# Mutating an antibody Fv against an HMA domain

The target is an HMA domain-containing protein from a Nitrospinota bacterium.

Target sequence: MAQTTIHIDGMTCGHCANWVSEALKKLDGVTSVSVSVGEKNALVEHDEEKVTEEMMVSAVEQAGYSVKSFE

Starting Fv: VH: QVQLQQSGPELVRPGASVKMSCKASGYTSTSYNAHWVKQRPGQALEWIGMILLRFGETTLNQKFRGKATLNVDKSSNTAYMQLSSLTSEDSAVYYCARLLGGIYYWGQGTTLTVSS VL: DIQMTQSPASLSASVGETVTITCRASENINDELTWYQQKQGKSPQLLVYNADSLAEGVPSRFSGSGSGTQFSLKINSLQPEDFGGYFCQHLDGGESTFGGGTKLEVK

Residues are numbered sequentially along each chain, not by an antibody scheme. All structures and binding effects here are computed, not measured.

The starting design, our first reference, rests heavy-chain M50, L52, R54 and F55 against the target helix spanning E54 to Q62. Heavy-chain R54 forms a salt bridge with target E61, whose backbone hydrogen-bonds to heavy-chain N33. On another helix, light-chain N50, E32 and D92 meet target H15, W19 and K26, respectively.

## 1. Heavy-chain S31L/R54K

S31 grazes target S66, while R54 contacts target V57, E61 and the V67 backbone. With these mutations, the binder may well bind much as before, so the reference stays.

L31 finds no steady partner, and K54 keeps only a backbone hydrogen bond to target E61. New packing of heavy-chain L100 against target G64 and Y65 may offset the lost salt bridge.

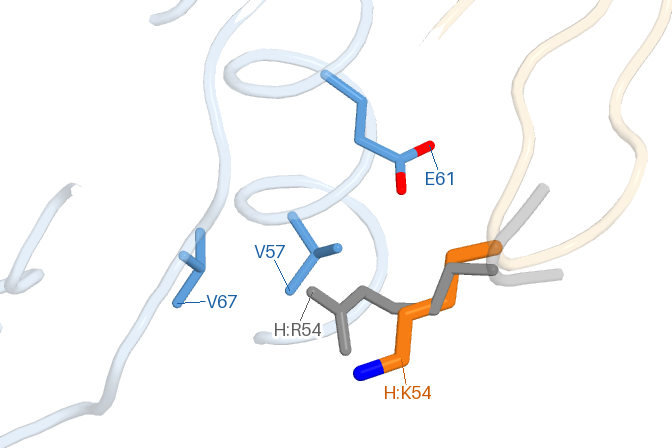
Heavy-chain R54K near target V57, E61 and V67, with the old side chain gray, the new one orange and target residues blue. In every panel, a dashed line is a polar contact in that particular model; the text counts only contacts that most of the models share.

## 2. Heavy-chain L100S/G101F

Both original residues brush target G64, and G101 also brushes target Y65. Binding drops, per model.

The variant cannot be placed reliably on the target, so contacts offer no explanation.

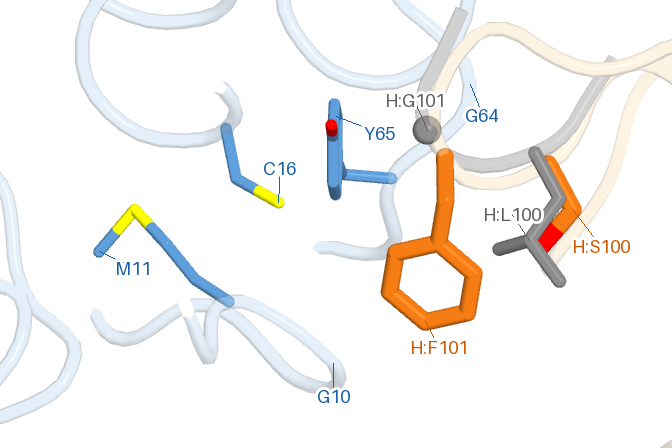
Heavy-chain L100S/G101F with target G10, G64 and Y65.

## 3. Heavy-chain N33Q/G101R

N33 hydrogen-bonds to the target E61 backbone, and G101 lies beside target G64 and Y65. The modelled interface is plausibly far less stable.

No dependable pose emerges. Glutamine may be too long for asparagine's site, but the two mutations' effects cannot be separated.

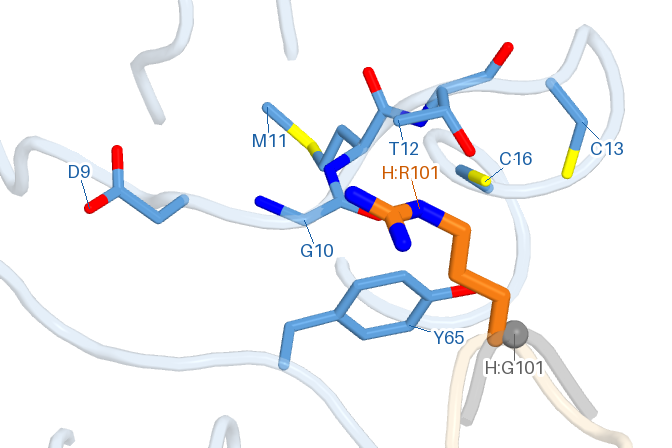
Heavy-chain G101R, laid onto the reference pose, with target G10, T12 and Y65.

## 4. Heavy-chain L100F and light-chain E32I

L100 skims target G64, and E32 rests against target W19. With this pair, the binder is predicted to bind less avidly.

F100 reaches target G10, while I32 and light-chain L91 pack against target W19. Heavy-chain T30, however, loses its backbone hydrogen bond to target S66, a cost the added packing may not repay.

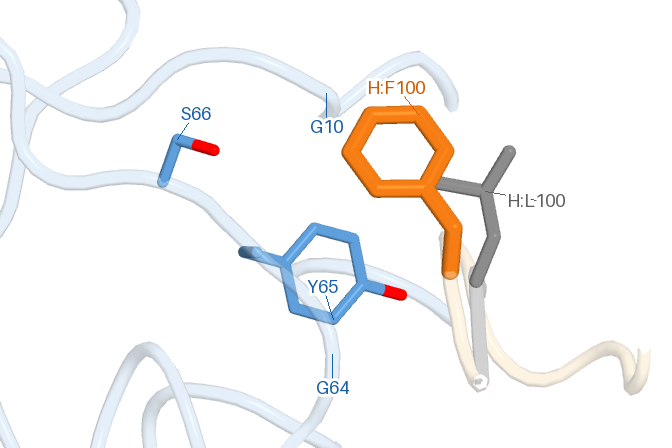
Heavy-chain L100F with target G10, G64, Y65 and S66.

## 5. Heavy-chain Y32N and light-chain L91F

Y32 makes faint contact with target E61 and S66, as L91 does with target W19. Binding holds roughly steady, per model, and neither mutation is kept.

N32 packs against target E61 and hydrogen-bonds to target S66, while F91 settles against target W19. Extra contacts evidently need not improve predicted affinity.

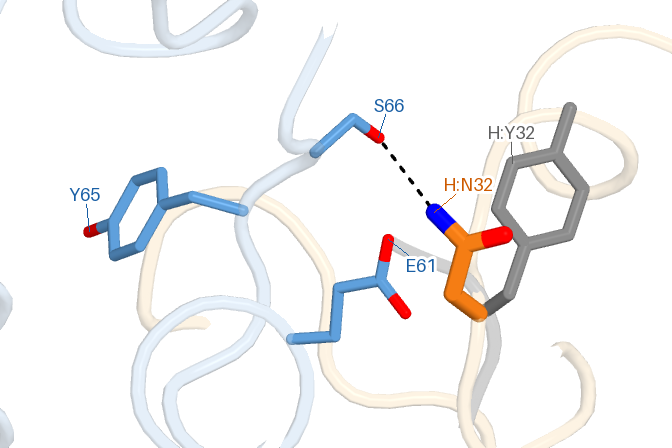
Heavy-chain Y32N with target E61, Y65 and S66.

## 6. Heavy-chain E57P/G101K

E57 hydrogen-bonds to target S58 and sits near the similarly charged target E54. G101 borders target G64 and Y65. The computed interface is plausibly less stable.

The pose is uncertain. Proline removes the repulsion, but it cannot make that hydrogen bond and may distort the loop.

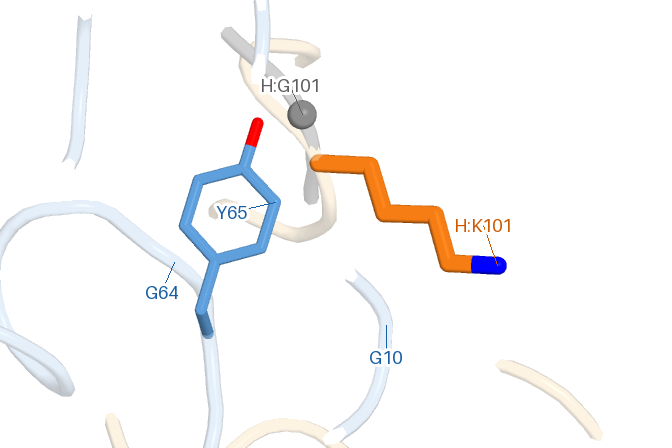
Heavy-chain G101K with target G10, G64 and Y65.

## 7. Heavy-chain Y32K and light-chain E32R

Y32 only grazes target E61 and S66, while E32 lies against target W19. With these mutations, the binder is expected to bind more avidly, and this variant becomes the reference.

K32 packs against target E61, and R32 keeps the contact with target W19. Positive charge probably suits a surface bearing target E22 and E61, though either mutation could be responsible.

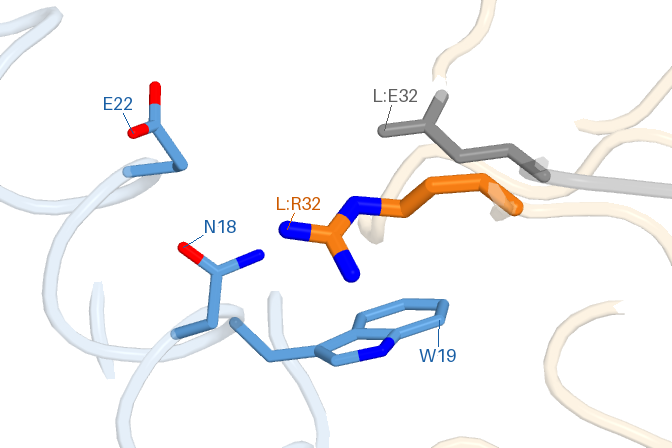
Light-chain E32R with target N18, W19 and E22.

## 8. Heavy-chain L52I/L99I

L52 covers target S58 and Q62, and L99 covers target A63 and G64. Binding drops sharply, per model.

I52 retains only target Q62, and I99 only target G64. Isoleucine branches closer to the backbone than leucine, which may spoil the fit despite their equal size.

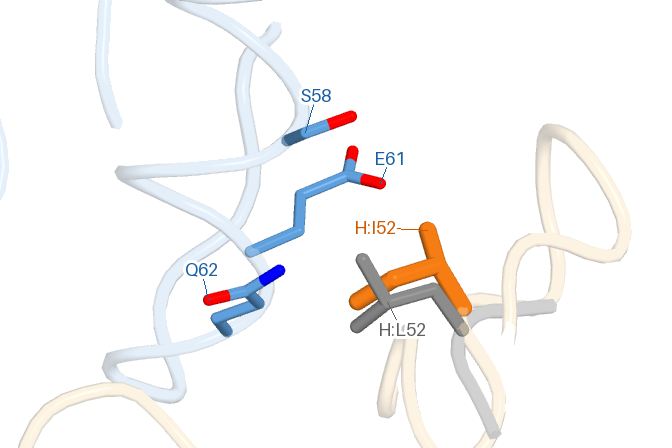
Heavy-chain L52I with target S58, E61 and Q62.

## 9. Light-chain R32M/D92G

R32 leans on target W19, and in this reference D92 only just reaches target K26. The modelled interface is plausibly less stable.

M32 and G92 keep much the same contacts, leaving the result unexplained. Lost charges or a looser loop could contribute.

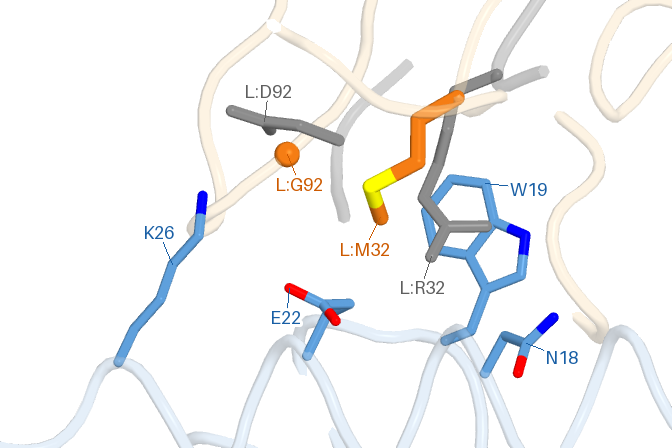
Light-chain R32M/D92G with target N18, W19, E22 and K26.

## 10. Heavy-chain L52Q and light-chain G93H

L52 packs against target S58 and Q62, while G93 skims target W19, Q62 and A63. With this pair, the binder is predicted to bind far less avidly.

Q52 keeps target S58 and hydrogen-bonds to target E61, but leaves target Q62. H93 meets target A23 and hydrogen-bonds to target K26. Polar groups must shed water to form such bonds, so they may be poor substitutes for leucine's packing.

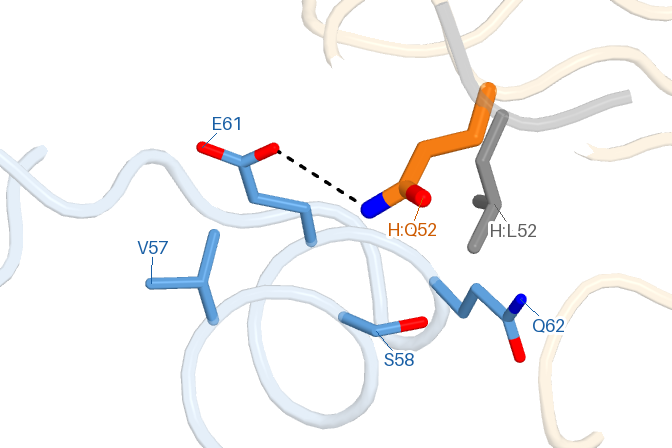
Heavy-chain L52Q with target V57, S58, E61 and Q62.

## 11. Heavy-chain N33H and light-chain G93N

N33 bonds to the target E61 backbone, and G93 lightly touches target W19, Q62 and A63. Binding falls steeply, per model.

H33 preserves the bond and N93 grazes target K26 and Q62, but heavy-chain E57 loses its hydrogen bond to target S58. The bulkier residues may nudge the interface out of register.

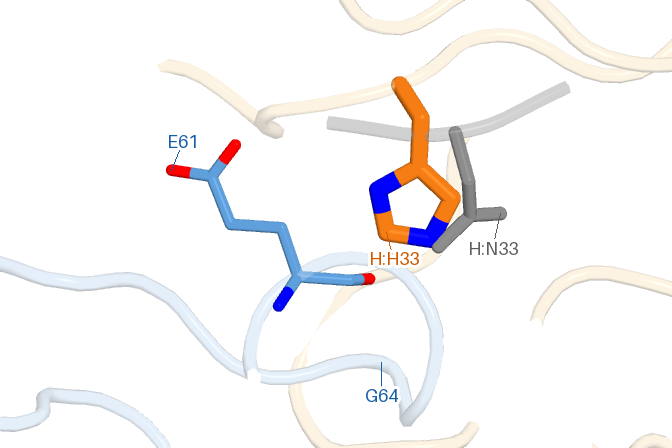
Heavy-chain N33H with target E61 and G64.

## 12. Heavy-chain L52V and light-chain D92S

L52 spans target S58 and Q62, and D92 brushes target K26. The computed interface is plausibly less stable.

S92 hydrogen-bonds to target K26, but V52 reaches only target Q62. Like isoleucine and glutamine, valine loses one of leucine's partners, suggesting that spanning both matters.

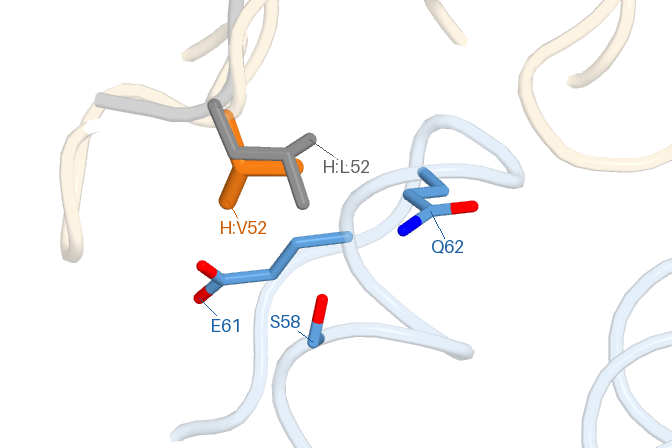
Heavy-chain L52V with target S58, E61 and Q62.

## 13. Heavy-chain G101R/G102A

In this reference, G101 and target G64 share a backbone hydrogen bond, and G102 grazes target Y65. With these mutations, the binder is expected to bind more avidly, and both are carried forward.

R101 keeps that bond and lies against target G10 and Y65. A102 meets target W19, and light-chain R32 gains a hydrogen bond to target N18. The new side chains seem to fill unused space. G101R also appears in variant 3, so that loss may reflect N33Q or the different background.

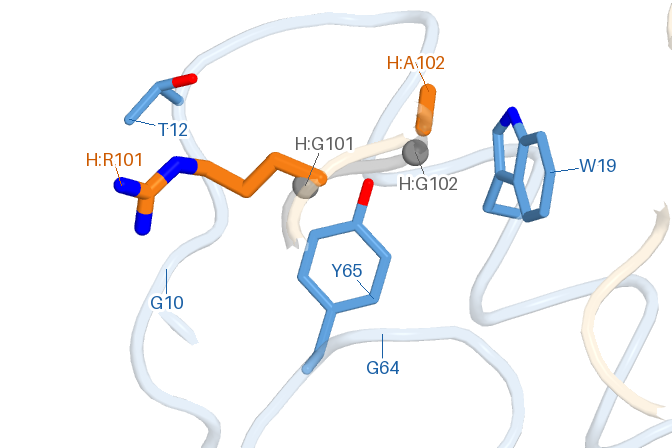
Heavy-chain G101R/G102A with target G10, W19, G64 and Y65.

## 14. Heavy-chain N33F and light-chain N50Y

N33 holds the target E61 backbone, while N50 hydrogen-bonds to target H15 and W19. Binding drops greatly, per model.

No trustworthy pose results. Aromatic rings may crowd sites that suit a small amide.

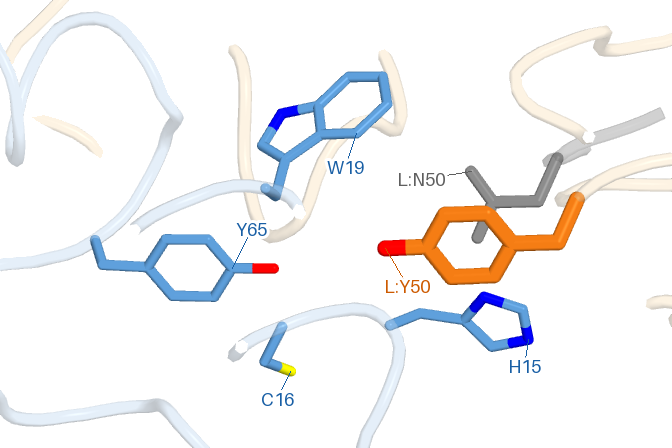
Light-chain N50Y with target H15, C16, W19 and Y65.

## 15. Heavy-chain L99F and light-chain N30K

L99 sits against target A63 and G64, and N30 has no lasting target contact. The modelled interface is plausibly more stable, making this variant the reference.

F99 keeps leucine's partners and adds target W19, while K30 forms a salt bridge with target E22. Aromatic packing and charge pairing could both contribute.

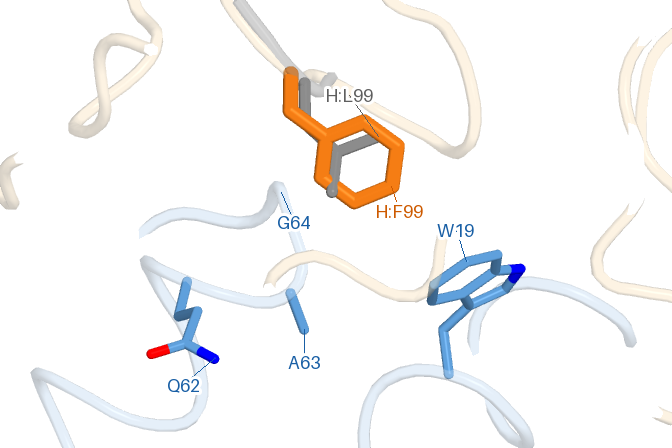
Heavy-chain L99F with target W19, Q62, A63 and G64.

## 16. Heavy-chain T30R and light-chain D92L

The T30 backbone bonds to target S66. D92 now packs against target W19 and forms a salt bridge with target K26. With this pair, the binder is predicted to bind far less avidly.

The pose shifts, and neither new residue holds a steady contact. Heavy-chain M50 leaves target Q62, and light-chain L91 leaves target W19, suggesting that the lost polar contacts help position both chains.

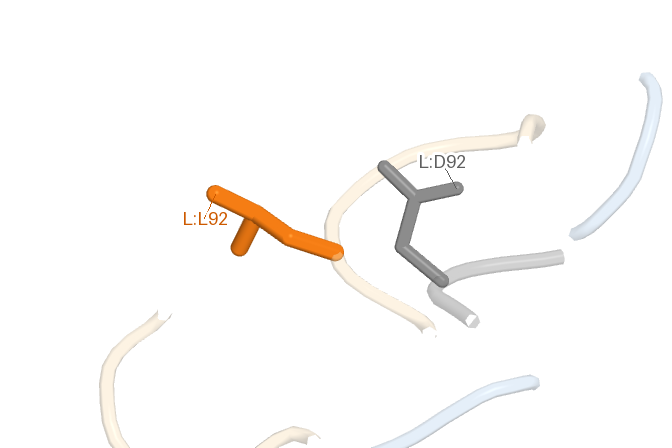
Light-chain D92L, with the reference laid onto the new pose and no target residue near enough to draw.

## 17. Heavy-chain E57D/R101G

E57 hydrogen-bonds to target S58 near target E54, and R101 contacts target G10, G64 and Y65. Binding drops, per model.

D57 behaves like glutamate. G101 keeps the backbone bond to target G64 but loses arginine's packing, the likeliest cause. Heavy-chain T30 and light-chain L91 also lose contacts.

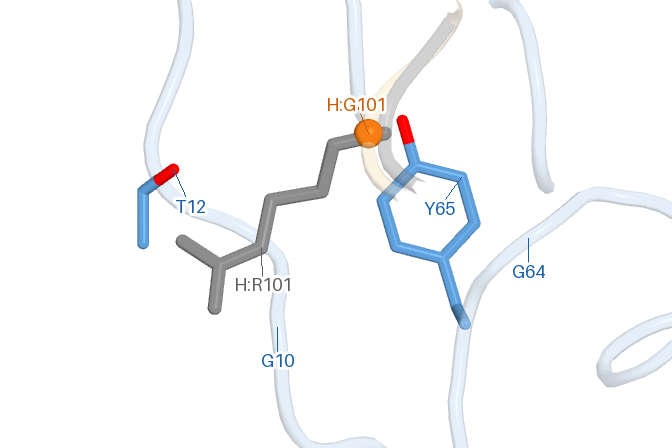
Heavy-chain R101G with target G10, T12, G64 and Y65.

## What this target wants from a binder

The best design is variant 15, predicted to bind far better than the start. It carries heavy-chain Y32K/L99F/G101R/G102A and light-chain N30K/E32R.

Final Fv: VH: QVQLQQSGPELVRPGASVKMSCKASGYTSTSKNAHWVKQRPGQALEWIGMILLRFGETTLNQKFRGKATLNVDKSSNTAYMQLSSLTSEDSAVYYCARFLRAIYYWGQGTTLTVSS VL: DIQMTQSPASLSASVGETVTITCRASENIKDRLTWYQQKQGKSPQLLVYNADSLAEGVPSRFSGSGSGTQFSLKINSLQPEDFGGYFCQHLDGGESTFGGGTKLEVK

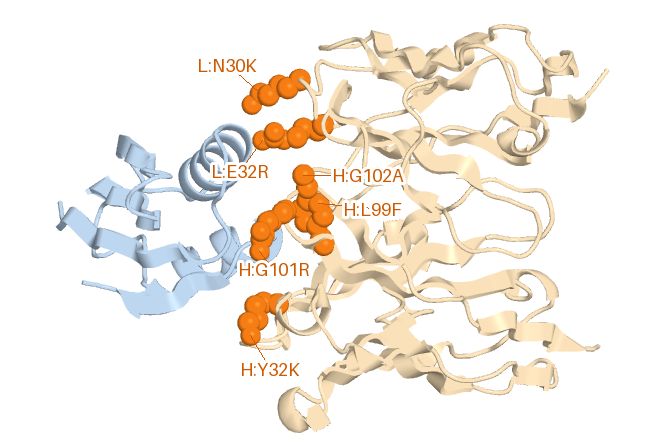
The final complex, with the target pale blue, the binder pale orange and side chains that differ from the start as orange spheres.

Because mutations come in pairs, preferences at single positions are inferences. Along the target helix carrying S58, E61 and Q62, the predictions favor leucine's shape at heavy-chain 52 and a small amide, asparagine, at heavy-chain 33. Around target W19, they favor an aromatic ring at heavy-chain 99, alanine at heavy-chain 102 and arginine at light-chain 32. Arginine at heavy-chain 101, alongside that alanine, extends coverage to target G10 and Y65.

They also favor complementary charges: heavy-chain K32 and R54 by target E61, light-chain K30 by target E22, and light-chain D92 by target K26. They discourage enlarging heavy-chain N33, replacing heavy-chain L52 or L100, removing the acid at light-chain 92, or making light-chain 32 hydrophobic, even when a variant gains contacts elsewhere.